Scientist: Which surface of the target does this antibody Fv cover?

Colleague: It covers a helical face of an ESAT-6-like protein from Streptomycetaceae, where small side chains lie among charged and polar ones. The structures and binding effects are all computed rather than measured, so they may be mistaken.

Scientist: Here is the target: MAQGQFTMTAQEMLAFAKQIEEAIGKIEAERTKLISTVSGITGGWQGQAASAYTTLQNRVNEDIAKLKESLTAIKHAIELTTKHYASTEEEQKAMFSSAQG

And the starting antibody, numbered sequentially along each chain: VH: EVQLQESGPSLVKPSQTLSLTCSVTGDSKTIYFLSWIRKFPGNKLEYMGYIDDDGDTFYHPSLKSRISITRDTSKNQYYLQLNSVTTEDTATYYCASGTLSVWGAGTTVTVSS VL: DIVLTQSPATLSVTPGDSVSLSCRASQSINRYLHWYQQKSHESPRLLIKYASELASGIPSRFSGSGSGTDFTLSINSVETEDFGMYFCQQSQPYPFTFGGGTKLEIK

A model of the two together, with the target as the first chain:
């Protein structure tokens, strides 16, 4: 037996993947509020101050994009792993049933 | 799953106020903010603005003097008002979820005498 | 405001062909570029989000690539249901803006 035990059902794992998807949505919503608020405040700025702020905003947006990519990858891995376990479970049930003979 | 549907008049006279409603059905918890977008003749799309979960609004600067986006959370409805319309406001109007992942069917509004 | 320039304006292909559509931003938008399909008399349908992430329910023959200013939507083996308009949209700075579109039509 491998070390440790898998304690979550396939249904619980898919619910967790959905929670990750909802979190990604909330991150984008908060980012949108940030960029909209900043745009309203800095709309009249010019010169070096405007350029410096744009550079900082671009870096923040890039970091948020990387976070979303990582969360999406985790969600996808969970979904693929869960489908594999569900398929294997059905194969085991089929083998067990056929042995009744 | 969530569905969005626009409703309102299809014809508005110049100088009047355009008023549209977006009705939300289904899992409304996945709407983090509600956006309005319009598509002009010739396939040009314009993002008009949005209203967020706190009721705060953010408008396209070119529309800020004429636009109002509001909501009624008890009815799961969102509203667009555009004052002092001209023929240049003739377009198909859409509401969409905050990530623009779910769009309404669109409603075509003609501004004409 | 960020200008998104899509090319070509029209692309004529035979079902089964593989195609690429271009979207170029007037300044860097990182990966905040999204692709939509709009068929006649329908609302836009999200295909690709954040440059390369396939939206839920979209066939795997669609893919996106790029970052910064140059982005590509690819369709591997075009099907008859794929003909229509394609738009890119950016969400890095406010206000959000859309490209002028590419029409994909049957040759």
């Amino acid at each position: 037996m491998a070390q440790g035990q898998f304690t979550m059902t396939a249904q619980e794992m898919l619910a967790f993947a959905k929670q990750i998807e909802e979190a990604i949505g909330k991150i984008e919503a908060e980012r949108t509020k940030l960029i909209s608020t900043v745009s309203g405040i800095t709309g009249g700025w010019q010169g070096q101050a405007a350029s410096a702020y744009t550079t900082l905003q671009n870096r923040v947006n890039e970091d948020i994009a990387k976070l979303k990519e990582s969360l999406t990858a985790i969600k996808h891995a969970i979904e693929l792993t869960t489908k594999h376990y569900a398929s294997t479970e059905e194969e085991q049930k089929a083998m067990f049933s056929s042995a009744q003979g | 799953e969530v569905q969005l549907q626009e409703s309102g008049p299809s014809l508005v006279k110049p100088s009047q106020t355009l008023s549209l409603t977006c009705s939300v059905t289904g899992d409304s918890k996945t709407i983090y903010f509600l956006s309005w977008i319009r598509k002009f003749p010739g396939n040009k799309l314009e993002y008009m603005g949005y209203i967020d979960d706190d009721g705060d609004t953010f408008y396209h600067p070119s529309l800020k003097s004429r636009i109002s986006i509001t909501r009624d959370t008890s009815k799961n409805q969102y509203y667009l008002q555009l004052n002092s319309v001209t023929t240049e406001d003739t377009a198909t109007y859409y509401c969409a979820s905050g990530t623009l992942s779910v769009w309404g069917a669109g409603t075509t509004v003609t501004v004409s005498s | 405001d960020i200008v998104l320039t899509q090319s070509p304006a029209t692309l004529s292909v035979t079902p089964g062909d593989s195609v690429s559509l271009s979207c170029r931003a007037s300044q860097s938008i990182n990966r905040y570029l999204h692709w939509y399909q709009q068929k006649s008399h329908e609302s836009p349908r999200l295909l690709i989000k954040y440059a390369s992430e396939l939206a839920s329910g979209i066939p795997s023959r669609f893919s996106g690539s790029g970052s910064g200013t140059d982005f590509t939507l690819s369709i591997n083996s075009v099907e008859t249901e794929d003909f229509g308009m394609y738009f890119c949209q950016q969400s890095q700075p406010y206000p959000f803006t859309f490209g002028g579109g590419t029409k994909l039509e049957i040759k």

The first trial combines heavy-chain Y50L and D52K with light-chain Y32S. What happens?

Colleague: The variant is inferior by the score, and the model cannot place it reliably. Originally, heavy-chain Tyr50 hydrogen-bonds to target Ser36, heavy-chain Asp52 forms a salt bridge with target Lys33, and light-chain Tyr32 lies against target Arg31, Asn61 and Ala65. Losing the rings or setting lysine against lysine could each hurt.

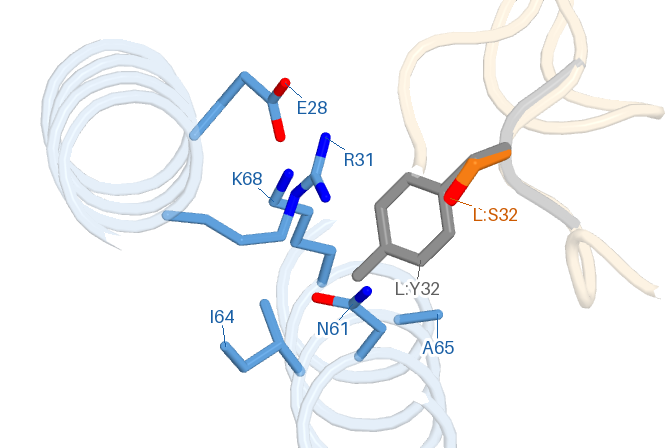
Light-chain Y32S, laid onto the earlier pose near target Arg31, Asn61 and Ala65, with the old side chain gray, the new one orange and target residues blue. In every panel, a dashed line is a polar contact in that particular model; a bond that most other predictions lack is treated as absent in the text.

Scientist: What about heavy-chain D54E with light-chain I29V and P93Q?

Colleague: They are expected to enhance affinity, and this becomes the current lead. Glu54 keeps the salt bridge to target Lys33, position 29 makes no lasting contact, and position 93 still only grazes target Ile35 and Gln57. Light-chain Gln92 trades a backbone hydrogen bond to target Arg31 for another bond to Asn61. These shifts don't clearly explain the gain.

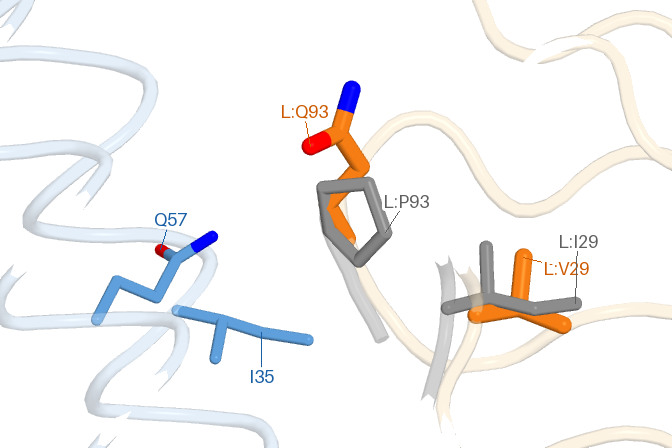
Light-chain P93Q and I29V, with target Ile35 and Gln57.

Scientist: And heavy-chain Y32M, Y50L and T99I?

Colleague: The modelled interaction gets weaker. Ile99 sits closer against target Glu28, but Met32 loses tyrosine's contact with target Ala29 and its hydrogen bond to the Glu22 backbone. Leu50, lacking a ring and hydroxyl, gives up target Ser36 and hardly reaches Thr32. The losses probably outweigh the added packing.

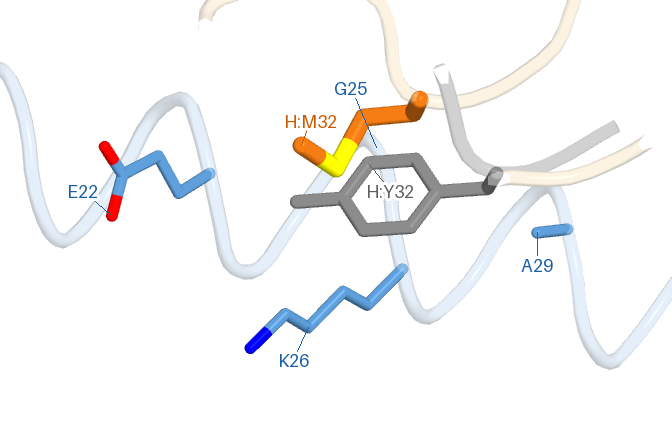
Heavy-chain Y32M, with target Glu22, Gly25, Lys26 and Ala29.

Scientist: How do light-chain Y94L and F96Y fare?

Colleague: They leave the design level with the current lead by the score. Leu94 keeps target Ile35 and Ser36 but loses Thr32. Tyr96 exchanges packing against target Thr32 and Ile35 for a hydrogen bond to Thr32, and heavy-chain Phe58 leaves Ser36. The new bond may offset the lost packing.

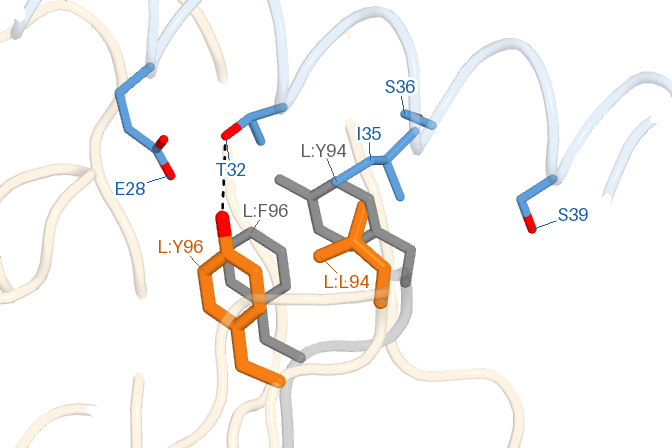
Light-chain Y94L and F96Y, with target Thr32, Ile35 and Ser36.

Scientist: What does light-chain R31K do?

Colleague: Predicted affinity stays about the same. Lysine loses arginine's packing against target Glu69 but preserves the salt bridge, which suggests that either positive side chain serves.

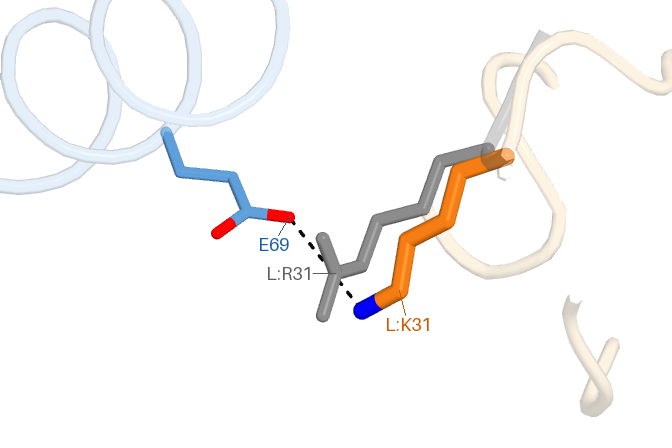
Light-chain R31K, with target Glu69.

Scientist: Take heavy-chain T99P with light-chain Y32G and Y94F.

Colleague: That variant is less likely to bind, by the model. Pro99 only brushes target Glu28, as threonine does. Phe94 keeps target Ser36 and gains a backbone hydrogen bond to Ser39, but loses Thr32 and Ile35. Gly32 has no side chain to replace tyrosine's contacts. Nearby, light-chain Arg31 loses its salt bridge, and light-chain Lys49 approaches the like-charged target Lys68. The missing ring may unsettle this region, though the trial doesn't isolate it.

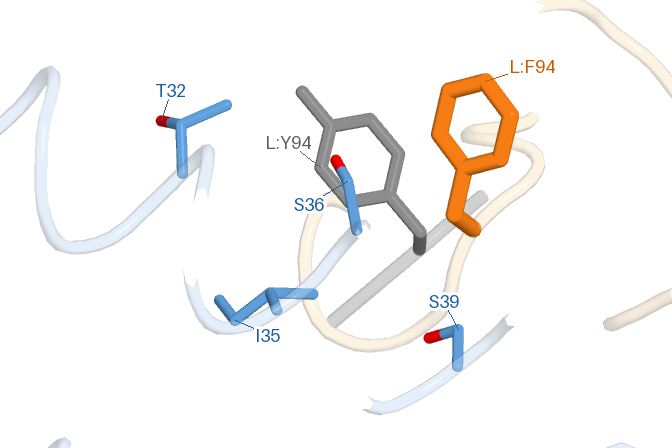
Light-chain Y94F, with target Thr32, Ile35, Ser36 and Ser39.

Scientist: And heavy-chain F33I with light-chain N30Q?

Colleague: The pair is superior by the score and joins the current lead. Ile33 covers target Ala29 and Thr32 as phenylalanine does, so a ring seems unnecessary. Asn30 only skims target Asn58 and Glu62, whereas the longer Gln30 hydrogen-bonds to the Asn58 backbone. That reach may help, although either substitution could be responsible. Meanwhile, heavy-chain Tyr32 loses its bond to target Glu22, and light-chain Gln92 its packing against Asn61.

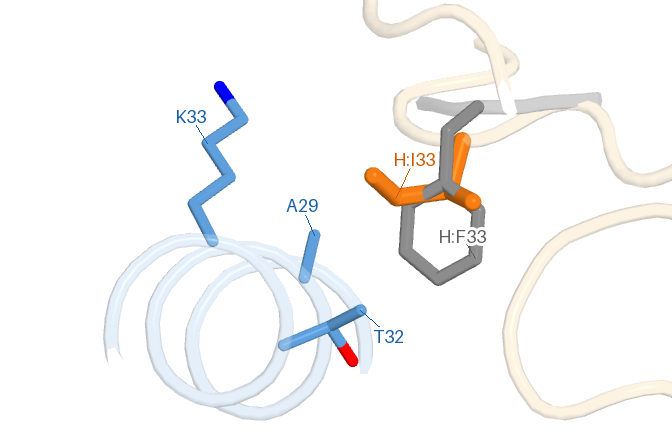
Heavy-chain F33I, with target Ala29, Thr32 and Lys33.

Scientist: What comes of heavy-chain T30Y and Y32H?

Colleague: The modelled interaction is essentially unchanged. Tyr30 hydrogen-bonds to target Lys18 and Glu22, where threonine scarcely reaches Glu22. His32 keeps the contacts with target Lys26 and Ala29, and heavy-chain Asp53 gains a salt bridge to Lys26. Perhaps polar contacts at this edge add little because water competes for them.

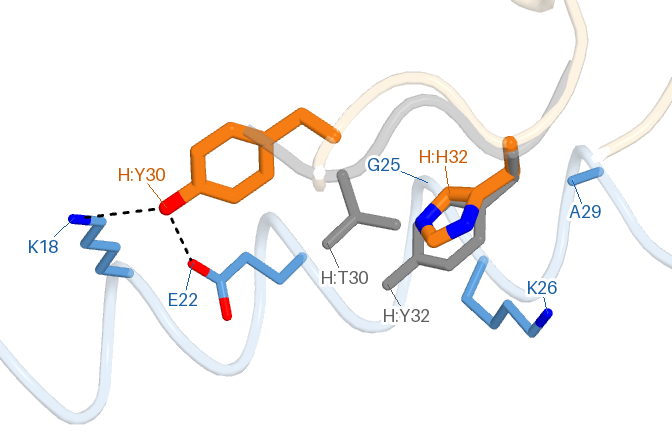
Heavy-chain Y32H and T30Y, with target Lys18, Glu22, Lys26 and Ala29.

Scientist: What about light-chain Y32D alone?

Colleague: It is expected to reduce affinity. Aspartate forms a salt bridge with target Arg31, but forfeits the ring's packing and the hydrogen bonds to the backbone of target Asn61 and Ala65. Light-chain Ser91 and Gln30 also lose their bonds to target Arg31 and Asn58, respectively. A charge pair apparently cannot replace that network.

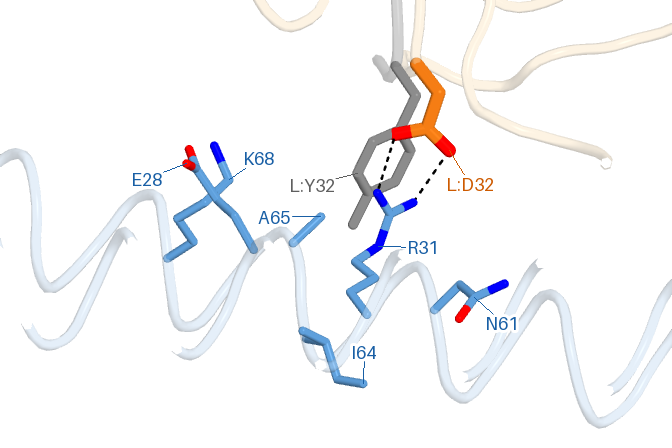
Light-chain Y32D, with target Arg31, Asn61 and Ala65.

Scientist: And heavy-chain D52E with light-chain Y94N?

Colleague: By the model, binding is about as likely as before. Glu52 still touches target Lys33 but loses the salt bridge. Asn94 hydrogen-bonds to target Ser36, where tyrosine simply rests, and touches Ile35. Heavy-chain Tyr50 and Phe58 lose packing against Ser36, while Tyr50 and light-chain Gln30 gain bonds to the target backbone. These changes may cancel.

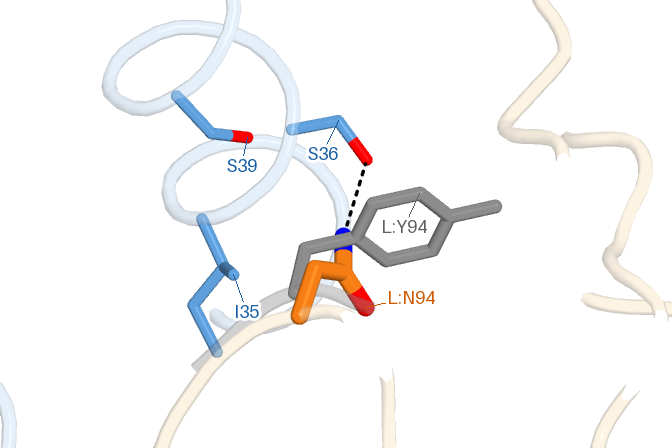
Light-chain Y94N, with target Ile35, Ser36 and Ser39.

Scientist: How about heavy-chain T30P and F58I with light-chain S91Q?

Colleague: The result is comparable by the score. Pro30 drops a marginal contact with target Glu22, and Ile58 takes over phenylalanine's place against target Ser36. Gln91 keeps the backbone hydrogen bond to target Arg31 but loses serine's side-chain bond. Heavy-chain Tyr50 loses its bond to Ser36, while heavy-chain Asp53 pairs with target Lys26, possibly compensating.

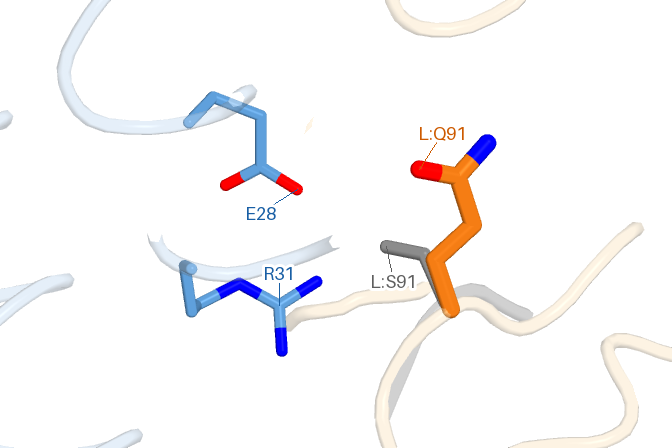
Light-chain S91Q, with target Glu28 and Arg31.

Scientist: What does light-chain Y32F do?

Colleague: It makes the modelled interaction weaker. The ring still lies against target Arg31 and Asn61, but contact with Ala65 disappears, along with both backbone hydrogen bonds. Only the hydroxyl is removed, so it probably anchors the ring to this helix. That also fits the setbacks with serine, glycine and aspartate here.

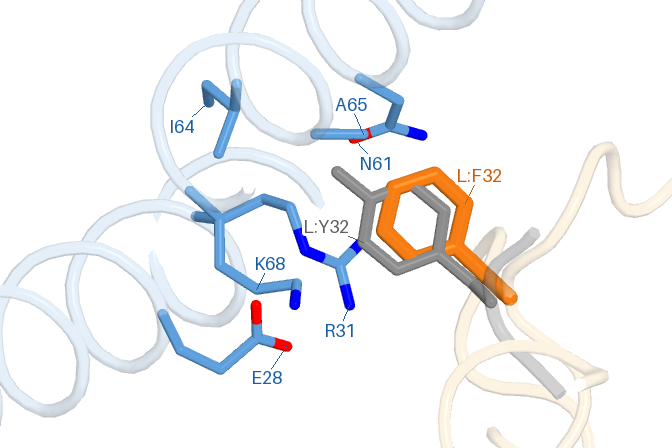
Light-chain Y32F, with target Arg31, Asn61 and Ala65.

Scientist: And the same substitution at another position, light-chain Y50F?

Colleague: Expected affinity hardly moves. Phenylalanine loses the hydrogen bonds to target Glu28 and Lys68 but stays against Lys68, while light-chain Gln30 gains contact with target Glu62. This hydroxyl seems dispensable, perhaps because those charged partners are as well served by water.

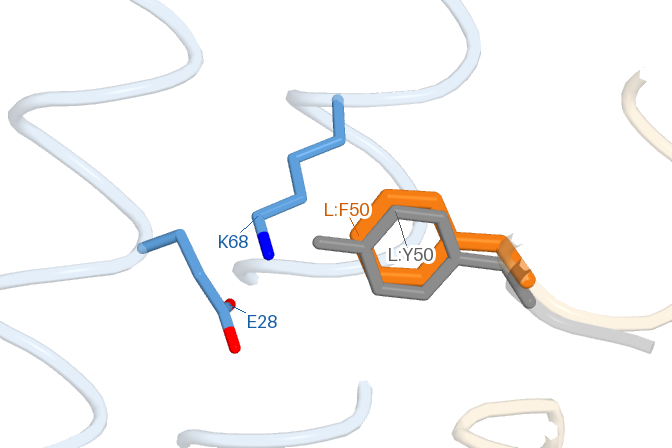
Light-chain Y50F, with target Glu28 and Lys68.

Scientist: What happens with light-chain Y94M?

Colleague: The modelled interaction gets stronger, and methionine is carried forward. In the current lead, Tyr94 rests only against target Ser36, whereas Met94 also reaches Ile35. A flexible, nonpolar chain may fit that patch well. Leucine and asparagine also touch Ile35 without a net gain, though alongside other substitutions, so that contact may not be the whole explanation.

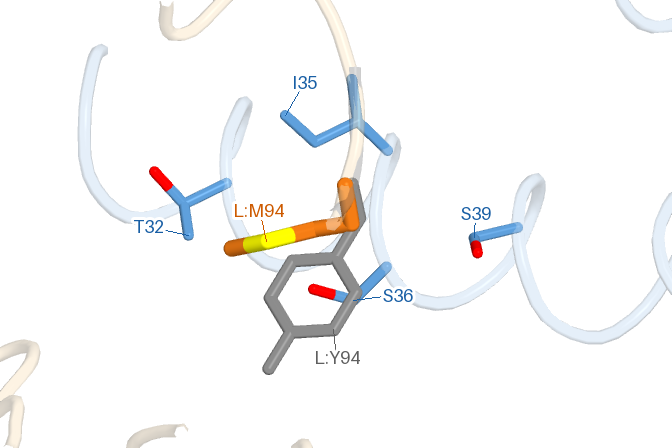
Light-chain Y94M, with target Thr32, Ile35, Ser36 and Ser39.

Scientist: And light-chain Q92N?

Colleague: It ties with the current lead by the score and is not kept. The shorter asparagine retains the backbone hydrogen bond to target Asn61 but loses the side-chain bonds to Asn58 and Asn61, and light-chain Phe96 slips off target Ile35. Those contacts appear to contribute little.

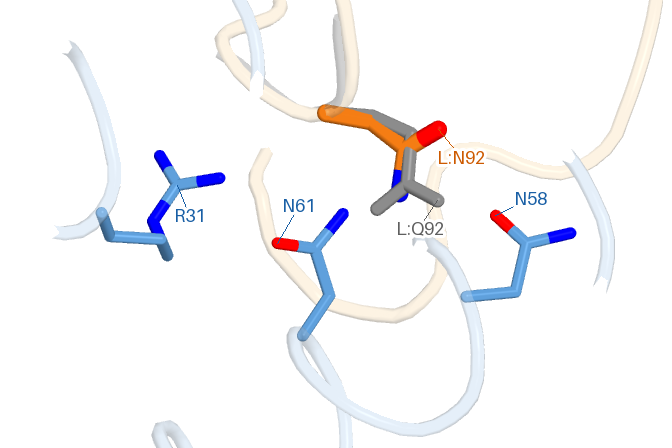
Light-chain Q92N, with target Arg31, Asn58 and Asn61.

Scientist: Which design is best overall?

Colleague: The one carrying heavy-chain F33I and D54E with light-chain I29V, N30Q, P93Q and Y94M. It is far superior to the start by the score, with moderate confidence in its predicted interface.

Its sequence is: VH: EVQLQESGPSLVKPSQTLSLTCSVTGDSKTIYILSWIRKFPGNKLEYMGYIDDEGDTFYHPSLKSRISITRDTSKNQYYLQLNSVTTEDTATYYCASGTLSVWGAGTTVTVSS VL: DIVLTQSPATLSVTPGDSVSLSCRASQSVQRYLHWYQQKSHESPRLLIKYASELASGIPSRFSGSGSGTDFTLSINSVETEDFGMYFCQQSQQMPFTFGGGTKLEIK

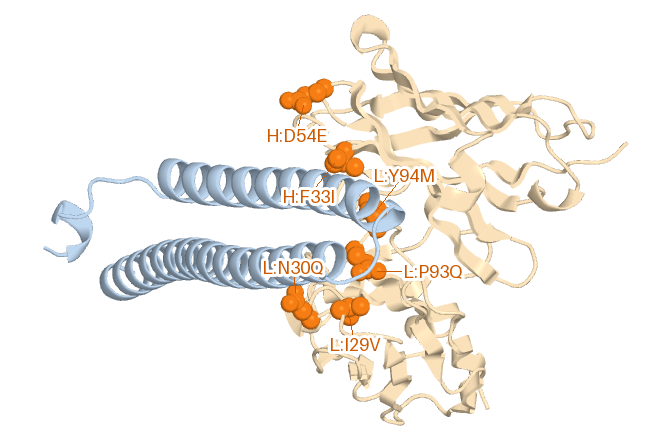
The whole final complex, with the target pale blue, the binder pale orange and side chains that differ from the start as orange spheres.

Scientist: So what does this target want from a binder?

Colleague: Most clearly, the predictions favor tyrosine at light-chain 32, with its ring against target Arg31 and its hydroxyl reaching the backbone of Asn61 and Ala65. They also favor methionine at light-chain 94, over target Ile35 and Ser36. Isoleucine at heavy-chain 33, over target Ala29, and glutamine at light-chain 30, reaching target Asn58, are supported only as a pair.

The modelled interface also sets acidic heavy-chain residues against target Lys33, through Asp52 and Asp53 in the final design, and a positive residue at light-chain 31 against target Glu69. Light-chain 50 accepts tyrosine or phenylalanine, and light-chain 92 either amide.

The predictions argue against shrinking light-chain Tyr32 or removing its hydroxyl. Leucine at heavy-chain 50 and a positive charge facing target Lys33 also look best avoided, though both appear only in combination with other substitutions.